The binder covered a surface of a bacterial thioesterase formed by an exposed β-strand, the neighbouring helix and nearby loops.

Target sequence: MAEPVLTYRGVVHPWHCDHMGHMNVMWYSGKFDEATWNLFAELGITADYLRSASRGMAAVEQHITYQRELFPGDTVTVHTELLEVRDKVLKARHTMRTGSGETAAVMILTAVHLDTGPRRATPMPPAVLKTARDLLPAA

Starting 64-residue minibinder: SLEHTNRLSEDGIIRVEARDDAGNTLVLEVPDSGDFMVVVAEDENLTIQLVKRGDRIFVFVRRN

Modelled complex:
């Protein structure tokens, strides 16, 4: 059984919070974005690869559920599970948790691998696809 | 709970739908118009903020 990948670990900082002391929702999205790029790196989709091969990753759909507010000093983790792997497309679930293990937010992401020249979907490298398929959880 | 979905269509339209658990909904629909966008939609109950920088889309939703 494939285990979720730890893709982000951090702390809620005072400068990430609104005037009410809650974590600004902008930073939920920012932390999920960091998790996404860490997931890509686990698969071999690194910044160096994307630059050298003229490739990109585009988020074509995101669904986010916010379940719990976060406060300054709270620790935060994100764990990521792949939901679907296709030649040109990845679907993943990011789960953000508090330090006590409670779910704070969940994102379902659909991302497409692009050739940046024509801005067209193109298959991911075979090694990336193999790594991604090996990370898919059993049904 | 509070939730939202954002989708970029092949027609280049970004659609965001936000929903809370009281049945309130808010929809933001805007053409993808370039490398940088900040768009805000708000009603009595909900606020949606869309920030786009290049190919990266950040959507933020909150209760008012």
């Amino acid at each position: 059984m494939a285990e979720p990948v730890l893709t982000y670990r951090g702390v809620v900082h005072p400068w990430h919070c609104d005037h009410m002391g809650h974590m600004n929702v902008m930073w939920y999205s920012g932390k999920f974005d960091e998790a996404t790029w860490n997931l890509f790196a686990e698969l071999g989709i690194t910044a160096d690869y994307l630059r050298s091969a003229s490739r990109g990753m585009a988020a074509v759909e995101q669904h986010i559920t916010y379940q719990r507010e976060l406060f300054p000093g709270d620790t935060v983790t994100v764990h990521t599970e792949l939901l679907e792997v296709r030649d040109k497309v990845l679907k993943a679930r990011h789960t953000m948790r508090t330090g006590s293990g409670e779910t704070a937010a969940v994102m379902i992401l659909t991302a497409v691998h692009l050739d940046t020249g024509p801005r067209r979907a193109t298959p991911m490298p075979p090694a990336v696809l193999k790594t991604a398929r090996d990370l898919l959880p059993a049904a | 709970s509070l939730e939202h979905t954002n989708r970029l269509s092949e027609d280049g339209i970004i659609r965001v739908e936000a929903r809370d658990d009281a049945g309130n909904t808010l929809v933001l629909e805007v053409p993808d118009s370039g490398d940088f966008m900040v768009v805000v939609a708000e009603d009595e109950n909900l606020t949606i903020q869309l920030v786009k920088r290049g190919d990266r889309i950040f959507v933020f939703v909150r209760r008012n």

The binder's first strand paired with target residues Val60 to Tyr66, while its sixth strand faced the helical region around target Ser29 and Asp33. All structures and binding effects were predicted computationally, and none was measured. Each design introduced mutations into the template, the best binder up to that point, and was compared with it.

## Design 1: position 3

The mutation p.Glu3His left predicted binding about unchanged. In the first strand, histidine kept the packing against target Thr65 but lost glutamate's hydrogen bond to target His63. Contacts shifted elsewhere, including a new salt bridge from binder Arg7 to target Glu61, which may have compensated. The template was retained.

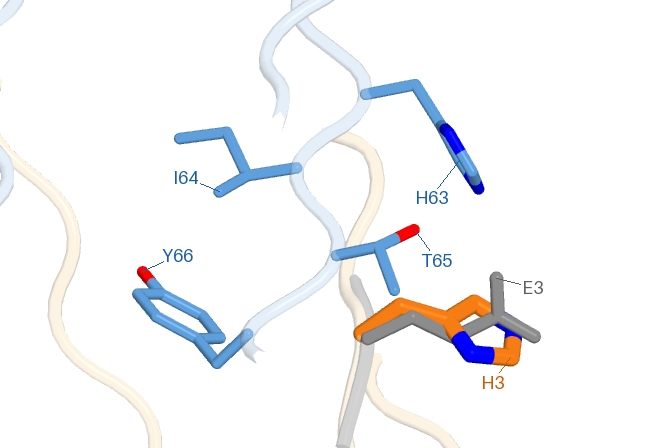
Binder p.Glu3His beside target His63 and Thr65, with the old side chain gray, the new one orange and target residues blue. In every panel, a dashed line is a polar contact in that particular model; a bond that most other predictions lack is treated as absent in the text.

## Design 2: position 2

With p.Leu2Ala, the binder was predicted to bind worse and could not be placed reliably. Leucine had packed against target Tyr66 while their backbones hydrogen-bonded. Alanine's methyl group was probably too small to cover the aromatic ring.

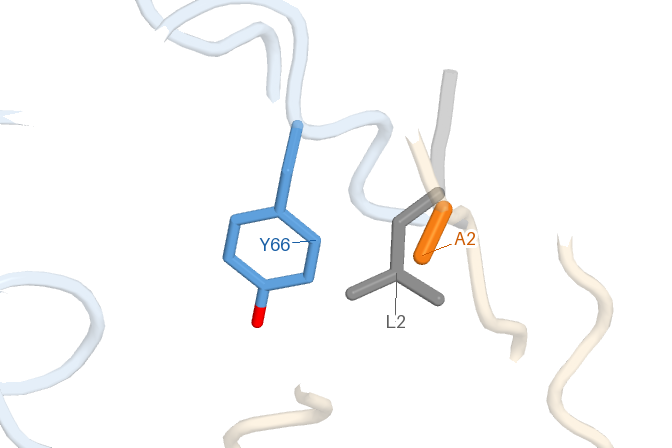
Binder p.Leu2Ala next to target Tyr66.

## Design 3: position 56

The mutation p.Arg56Gln gave a predicted loss, with no dependable binding mode. Arginine, in the sixth strand, had formed a salt bridge with target Asp33. Glutamine is shorter and neutral, suggesting that this acidic site needed a positive partner.

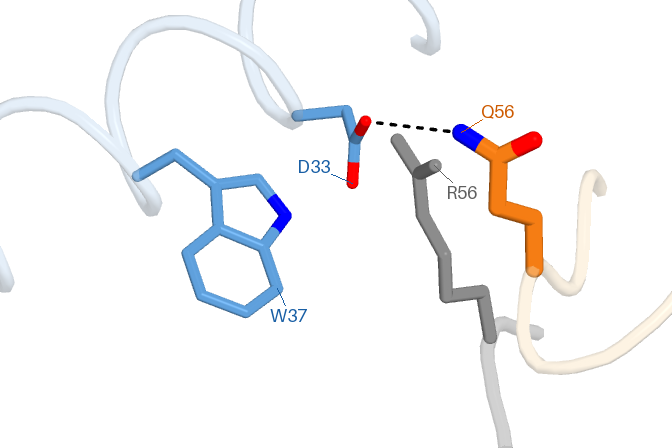
Binder p.Arg56Gln with target Asp33 and Trp37.

## Design 4: positions 4 and 55

The pair p.His4Tyr/p.Asp55Gln was predicted to bind worse, and its placement was uncertain. Binder His4 had packed against target Ile64 and Tyr66, and loop residue Asp55 had formed a salt bridge with target Arg119. Either crowding by tyrosine or removal of the charge could have been responsible.

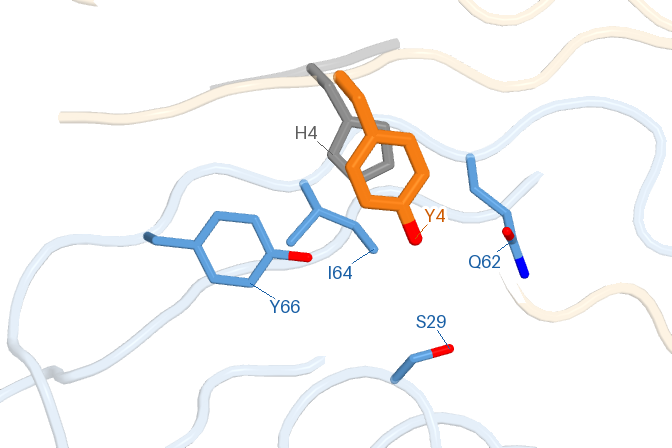
Binder p.His4Tyr among target Gln62, Ile64 and Tyr66.

## Design 5: positions 3 and 7

A predicted loss followed p.Glu3Arg/p.Arg7Ser, leaving no well-defined complex. These first-strand mutations reversed the charge beside target His63 and removed a positive charge that had lain just within reach of target Glu61. Their effects could not be separated.

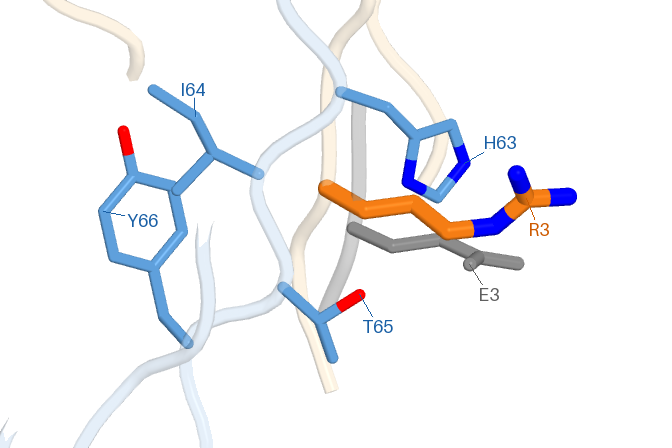
Binder p.Glu3Arg near target His63 and Thr65.

## Design 6: positions 58 and 60

The combination p.Phe58Leu/p.Phe60Tyr was predicted to bind worse, without a settled orientation. Binder Phe58 had rested against target Asp33, and binder Phe60 against target Val25, Met26 and Ser29. Losing the first ring or adding a hydroxyl to the second may have disturbed the fit on the helix.

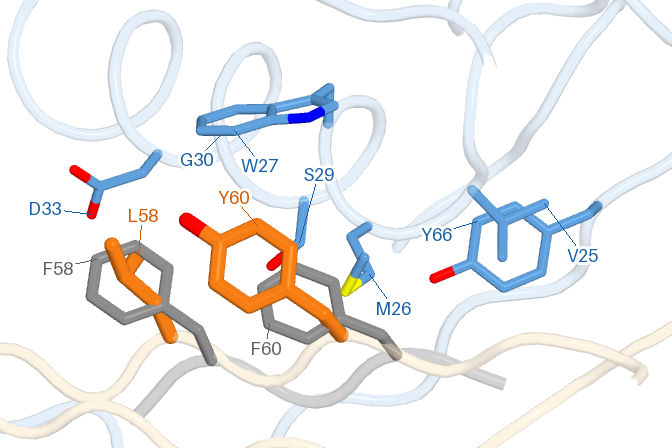
Binder p.Phe58Leu/p.Phe60Tyr facing target Val25, Met26, Ser29 and Asp33.

## Design 7: position 61

For p.Val61Met, the outcome was a predicted loss and an unreliable pose. Valine had only grazed target Val25, so its contacts explained little. Longer, flexible methionine may have fitted poorly or supported the sixth strand less well.

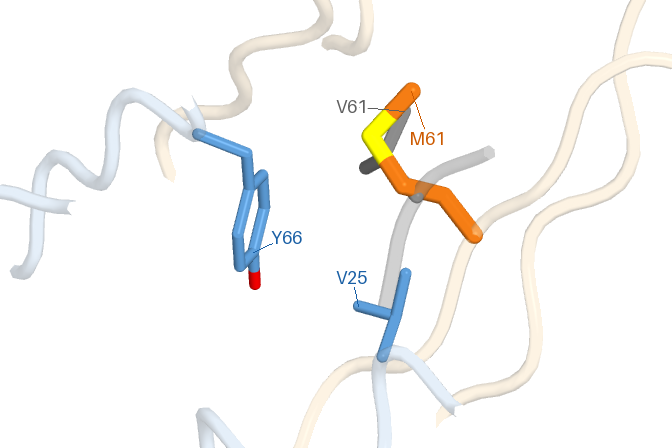
Binder p.Val61Met near target Val25 and Tyr66.

## Design 8: position 8

The p.Leu8His variant was predicted to bind worse and found no convincing position on the target. Binder Leu8 had shared a backbone hydrogen bond with target Val60. Histidine has the same backbone groups, so the cause was probably its polar ring in this hydrophobic spot.

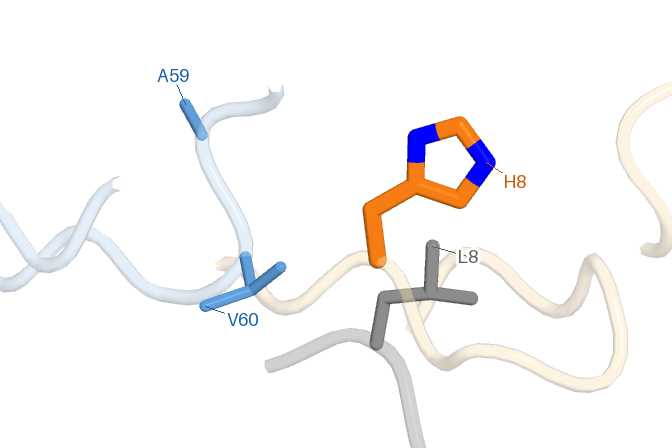
Binder p.Leu8His beside target Ala59 and Val60.

## Design 9: positions 6 and 58

Introducing p.Asn6Tyr/p.Phe58Asn produced a predicted loss, and the binding mode became unclear. Binder Asn6 had hydrogen-bonded to target Gln62 through both backbone and side chain. Tyrosine added bulk there, while asparagine at 58 removed the ring lying against target Asp33; either could have mattered.

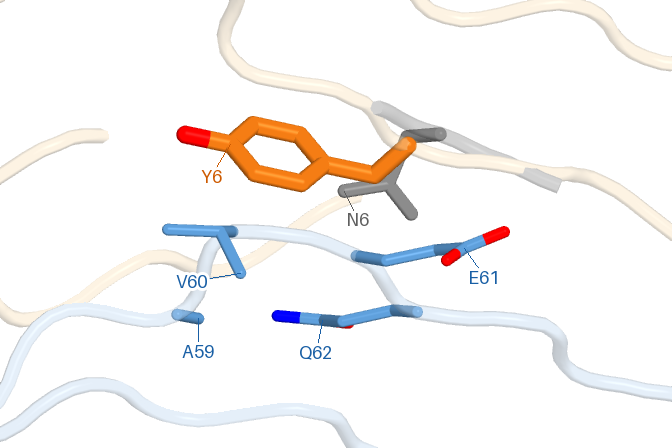
Binder p.Asn6Tyr alongside target Glu61 and Gln62.

## Design 10: positions 4 and 60

The pair p.His4Asn/p.Phe60Arg gave a predicted gain and became the template. Binder Asn4 kept the backbone bond to target Ile64, gave up packing on it, and added a hydrogen bond to target Tyr66. Binder Arg60 packed against target Val25 and Tyr28, plausibly through its long aliphatic stem. Binder Phe58 also gained contact with target Val25 and Gly30, and binder Arg7 formed a salt bridge with target Glu61. Neither mutation could be credited alone.

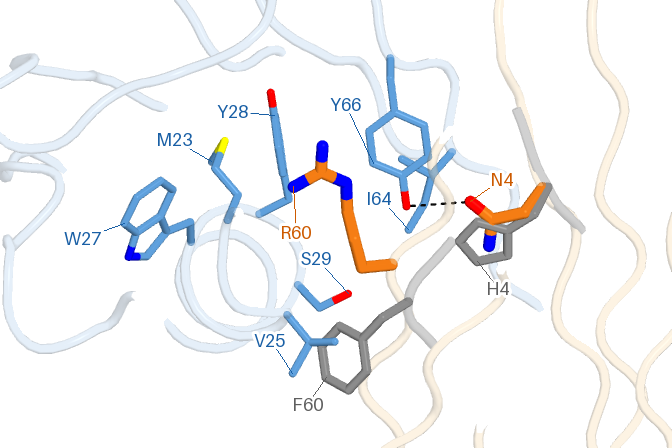
Binder p.His4Asn/p.Phe60Arg with target Val25, Tyr28, Ile64 and Tyr66.

## Design 11: positions 6 and 38

With p.Asn6Leu/p.Val38Thr, the design was predicted to bind better, and both mutations were carried forward. Binder Leu6 kept only the backbone bond to target Gln62, while fourth-strand position 38 had no persistent target contact before or after. The contacts did not explain the gain, although leucine suits β-strands better than asparagine does.

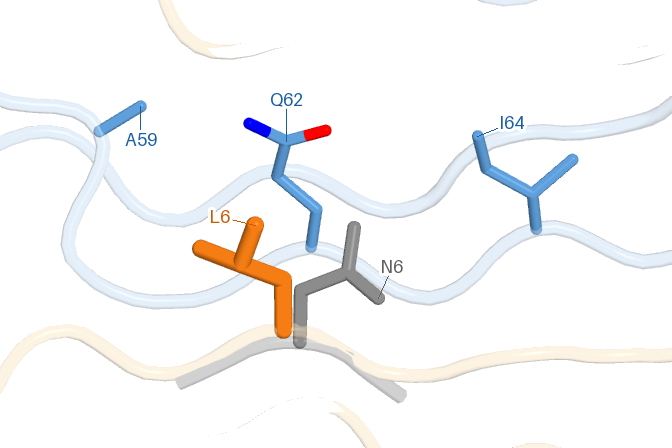
Binder p.Asn6Leu near target Ala59, Gln62 and Ile64.

## Design 12: positions 61 and 62

The mutations p.Val61Ile/p.Arg62Tyr caused a large predicted loss. Isoleucine packed against target Val25 and Tyr66, where valine had made only marginal contact, and neither residue at binder position 62 consistently touched the target. The added packing thus did not account for the outcome, and neither mutation was isolated.

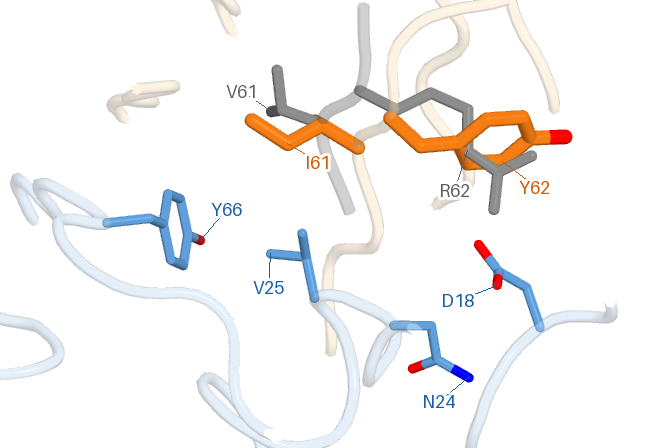
Binder p.Val61Ile/p.Arg62Tyr with target Asp18, Val25 and Tyr66.

## Design 13: positions 6 and 61

The design carrying p.Leu6Gln/p.Val61Trp was predicted to bind far worse, with no trustworthy placement. Glutamine restored polarity opposite target Gln62, and tryptophan put a bulky ring near target Val25. Every enlargement of binder Val61 had accompanied a loss, hinting at limited room, though only methionine was tested alone.

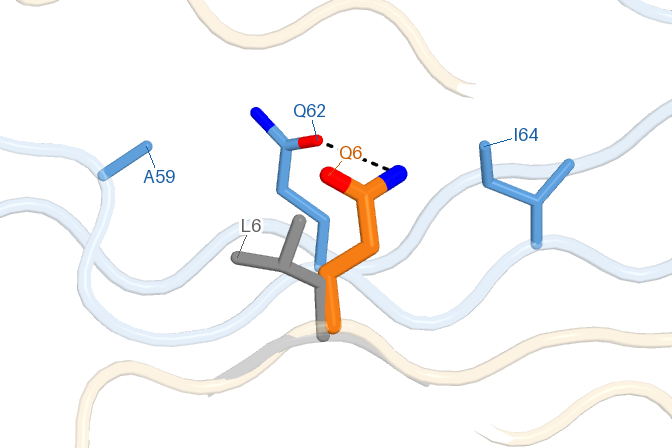
Binder p.Leu6Gln beside target Gln62 and Ile64.

## Design 14: positions 3 and 60

A large predicted loss resulted from p.Glu3Tyr/p.Arg60His. Binder Tyr3 lay against target Thr65 without the hydrogen bond to target His63. Binder Arg60 had contacted target Asn24, Val25 and Met26 in this template, whereas histidine contacted Val25, Tyr28 and Tyr66. Design 1 had tolerated losing the same hydrogen bond, which cast some suspicion on position 60 without clearing tyrosine.

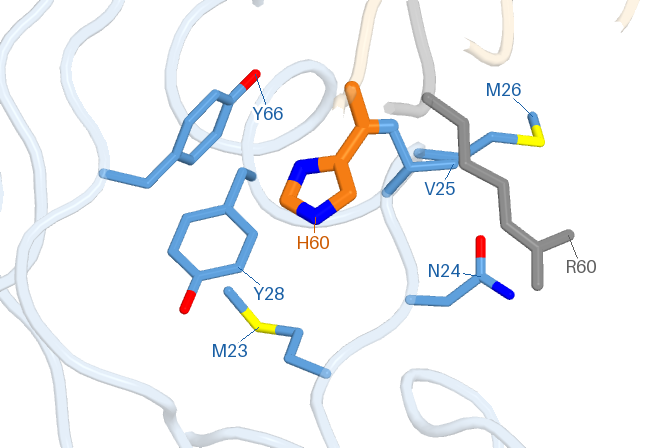
Binder p.Arg60His among target Asn24, Val25, Met26, Tyr28 and Tyr66.

## Design 15: position 59

The single mutation p.Val59Phe yielded a predicted gain and was adopted into the template. Valine had only skimmed the target. Phenylalanine packed against target Ser29, Gln62 and Ile64, and its backbone hydrogen-bonded to Ser29; binder Val61 also gained packing on target Tyr66. The larger ring appeared to fill space between the target's helix and strand.

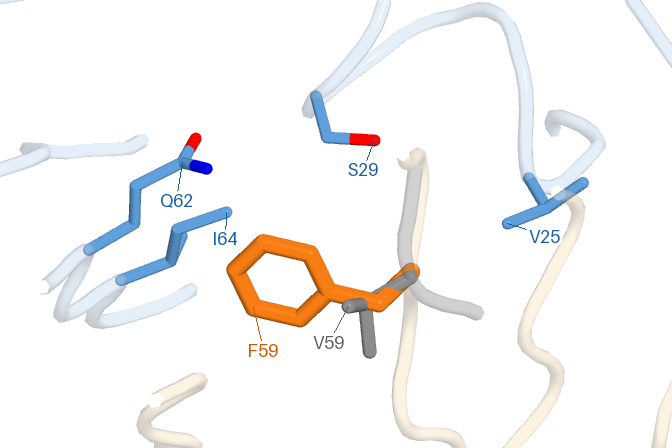
Binder p.Val59Phe between target Ser29, Gln62 and Ile64.

## Design 16: positions 10 and 49

The pair p.Glu10Ala/p.Gln49Phe was predicted to bind far worse, and no credible complex emerged. Binder Glu10, in a loop, had made no lasting target contact, whereas fifth-strand Gln49 had packed against target Val25. The latter position was therefore the likelier cause.

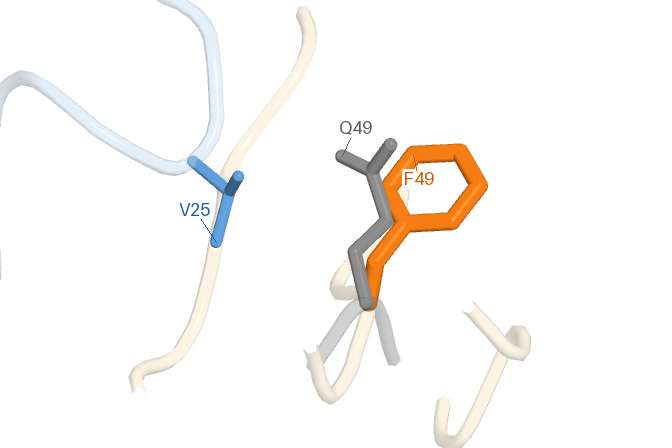
Binder p.Gln49Phe near target Val25, with the variant superimposed on the template's pose.

## Design 17: positions 14 and 49

Combining p.Ile14Val/p.Gln49Phe gave a large predicted loss and an unresolved orientation. Binder Ile14, in the second strand, had not regularly contacted the target, again implicating the ring introduced beside target Val25.

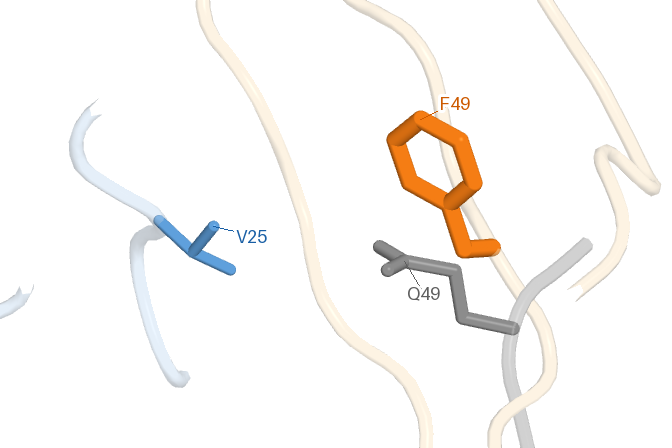
Binder p.Gln49Phe of design 17 beside target Val25.

## Design 18: position 49

Alone, p.Gln49Phe was predicted to bind far worse and could not be positioned with confidence. This mutation was therefore sufficient for the loss. Although target Val25 is hydrophobic, a rigid ring probably could not fit where flexible glutamine had packed.

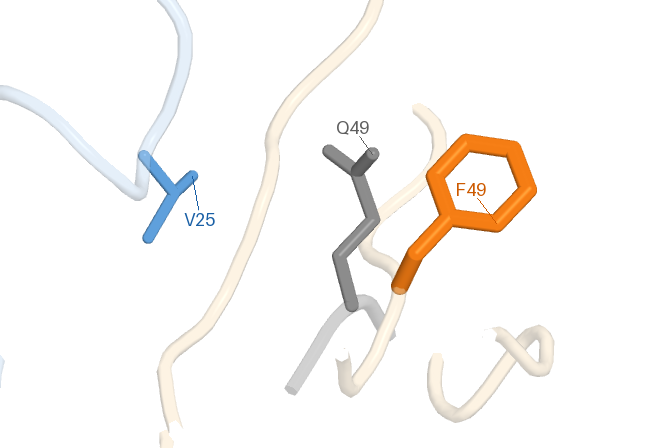
Binder p.Gln49Phe of design 18 facing target Val25.

## Design 19: positions 16 and 49

For p.Val16Ile/p.Gln49Phe, the result was a large predicted loss with an indeterminate pose. Second-strand binder Val16 had made no stable target contact, and enlarging it did not offset the phenylalanine beside target Val25.

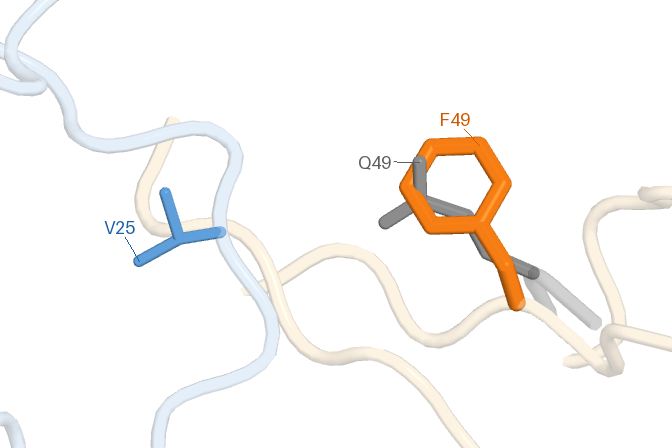
Binder p.Gln49Phe of design 19 next to target Val25.

## Interface requirements

Design 15 was the best overall. It carried p.His4Asn/p.Asn6Leu/p.Val38Thr/p.Val59Phe/p.Phe60Arg, had a confidently modelled interface and was predicted to bind far better than the starting binder.

Final sequence: SLENTLRLSEDGIIRVEARDDAGNTLVLEVPDSGDFMTVVAEDENLTIQLVKRGDRIFFRVRRN

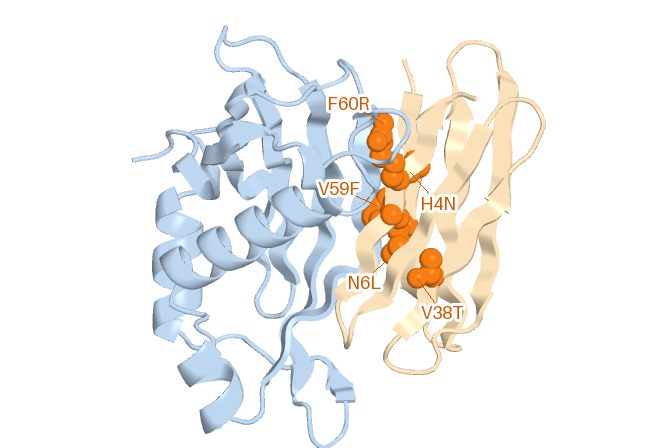
The final complex, with the target pale blue, the binder pale orange and side chains differing from the start shown as orange spheres.

The predictions favored backbone pairing of binder positions 2, 4, 6 and 8 with target Tyr66, Ile64, Gln62 and Val60, respectively. Leucine suited both ends, while Asn4 and Leu6 each entered as part of a successful pair. Position 3 tolerated histidine, and binder Arg7 complemented target Glu61.

Along the helix, the predictions favored a positive side chain at binder position 56 for target Asp33 and an aromatic ring at 59 reaching target Ser29, Gln62 and Ile64. Binder Phe58 and Arg60 also packed here, and Arg62 formed a salt bridge with target Asp18, although these positions were never mutated alone. Near target Val25, the modest side chains of binder Gln49 and Val61 were preferred. The changes to avoid were shrinking Leu2, placing a polar ring at 8, neutralizing Arg56, enlarging Val61 and, most clearly, putting phenylalanine at 49.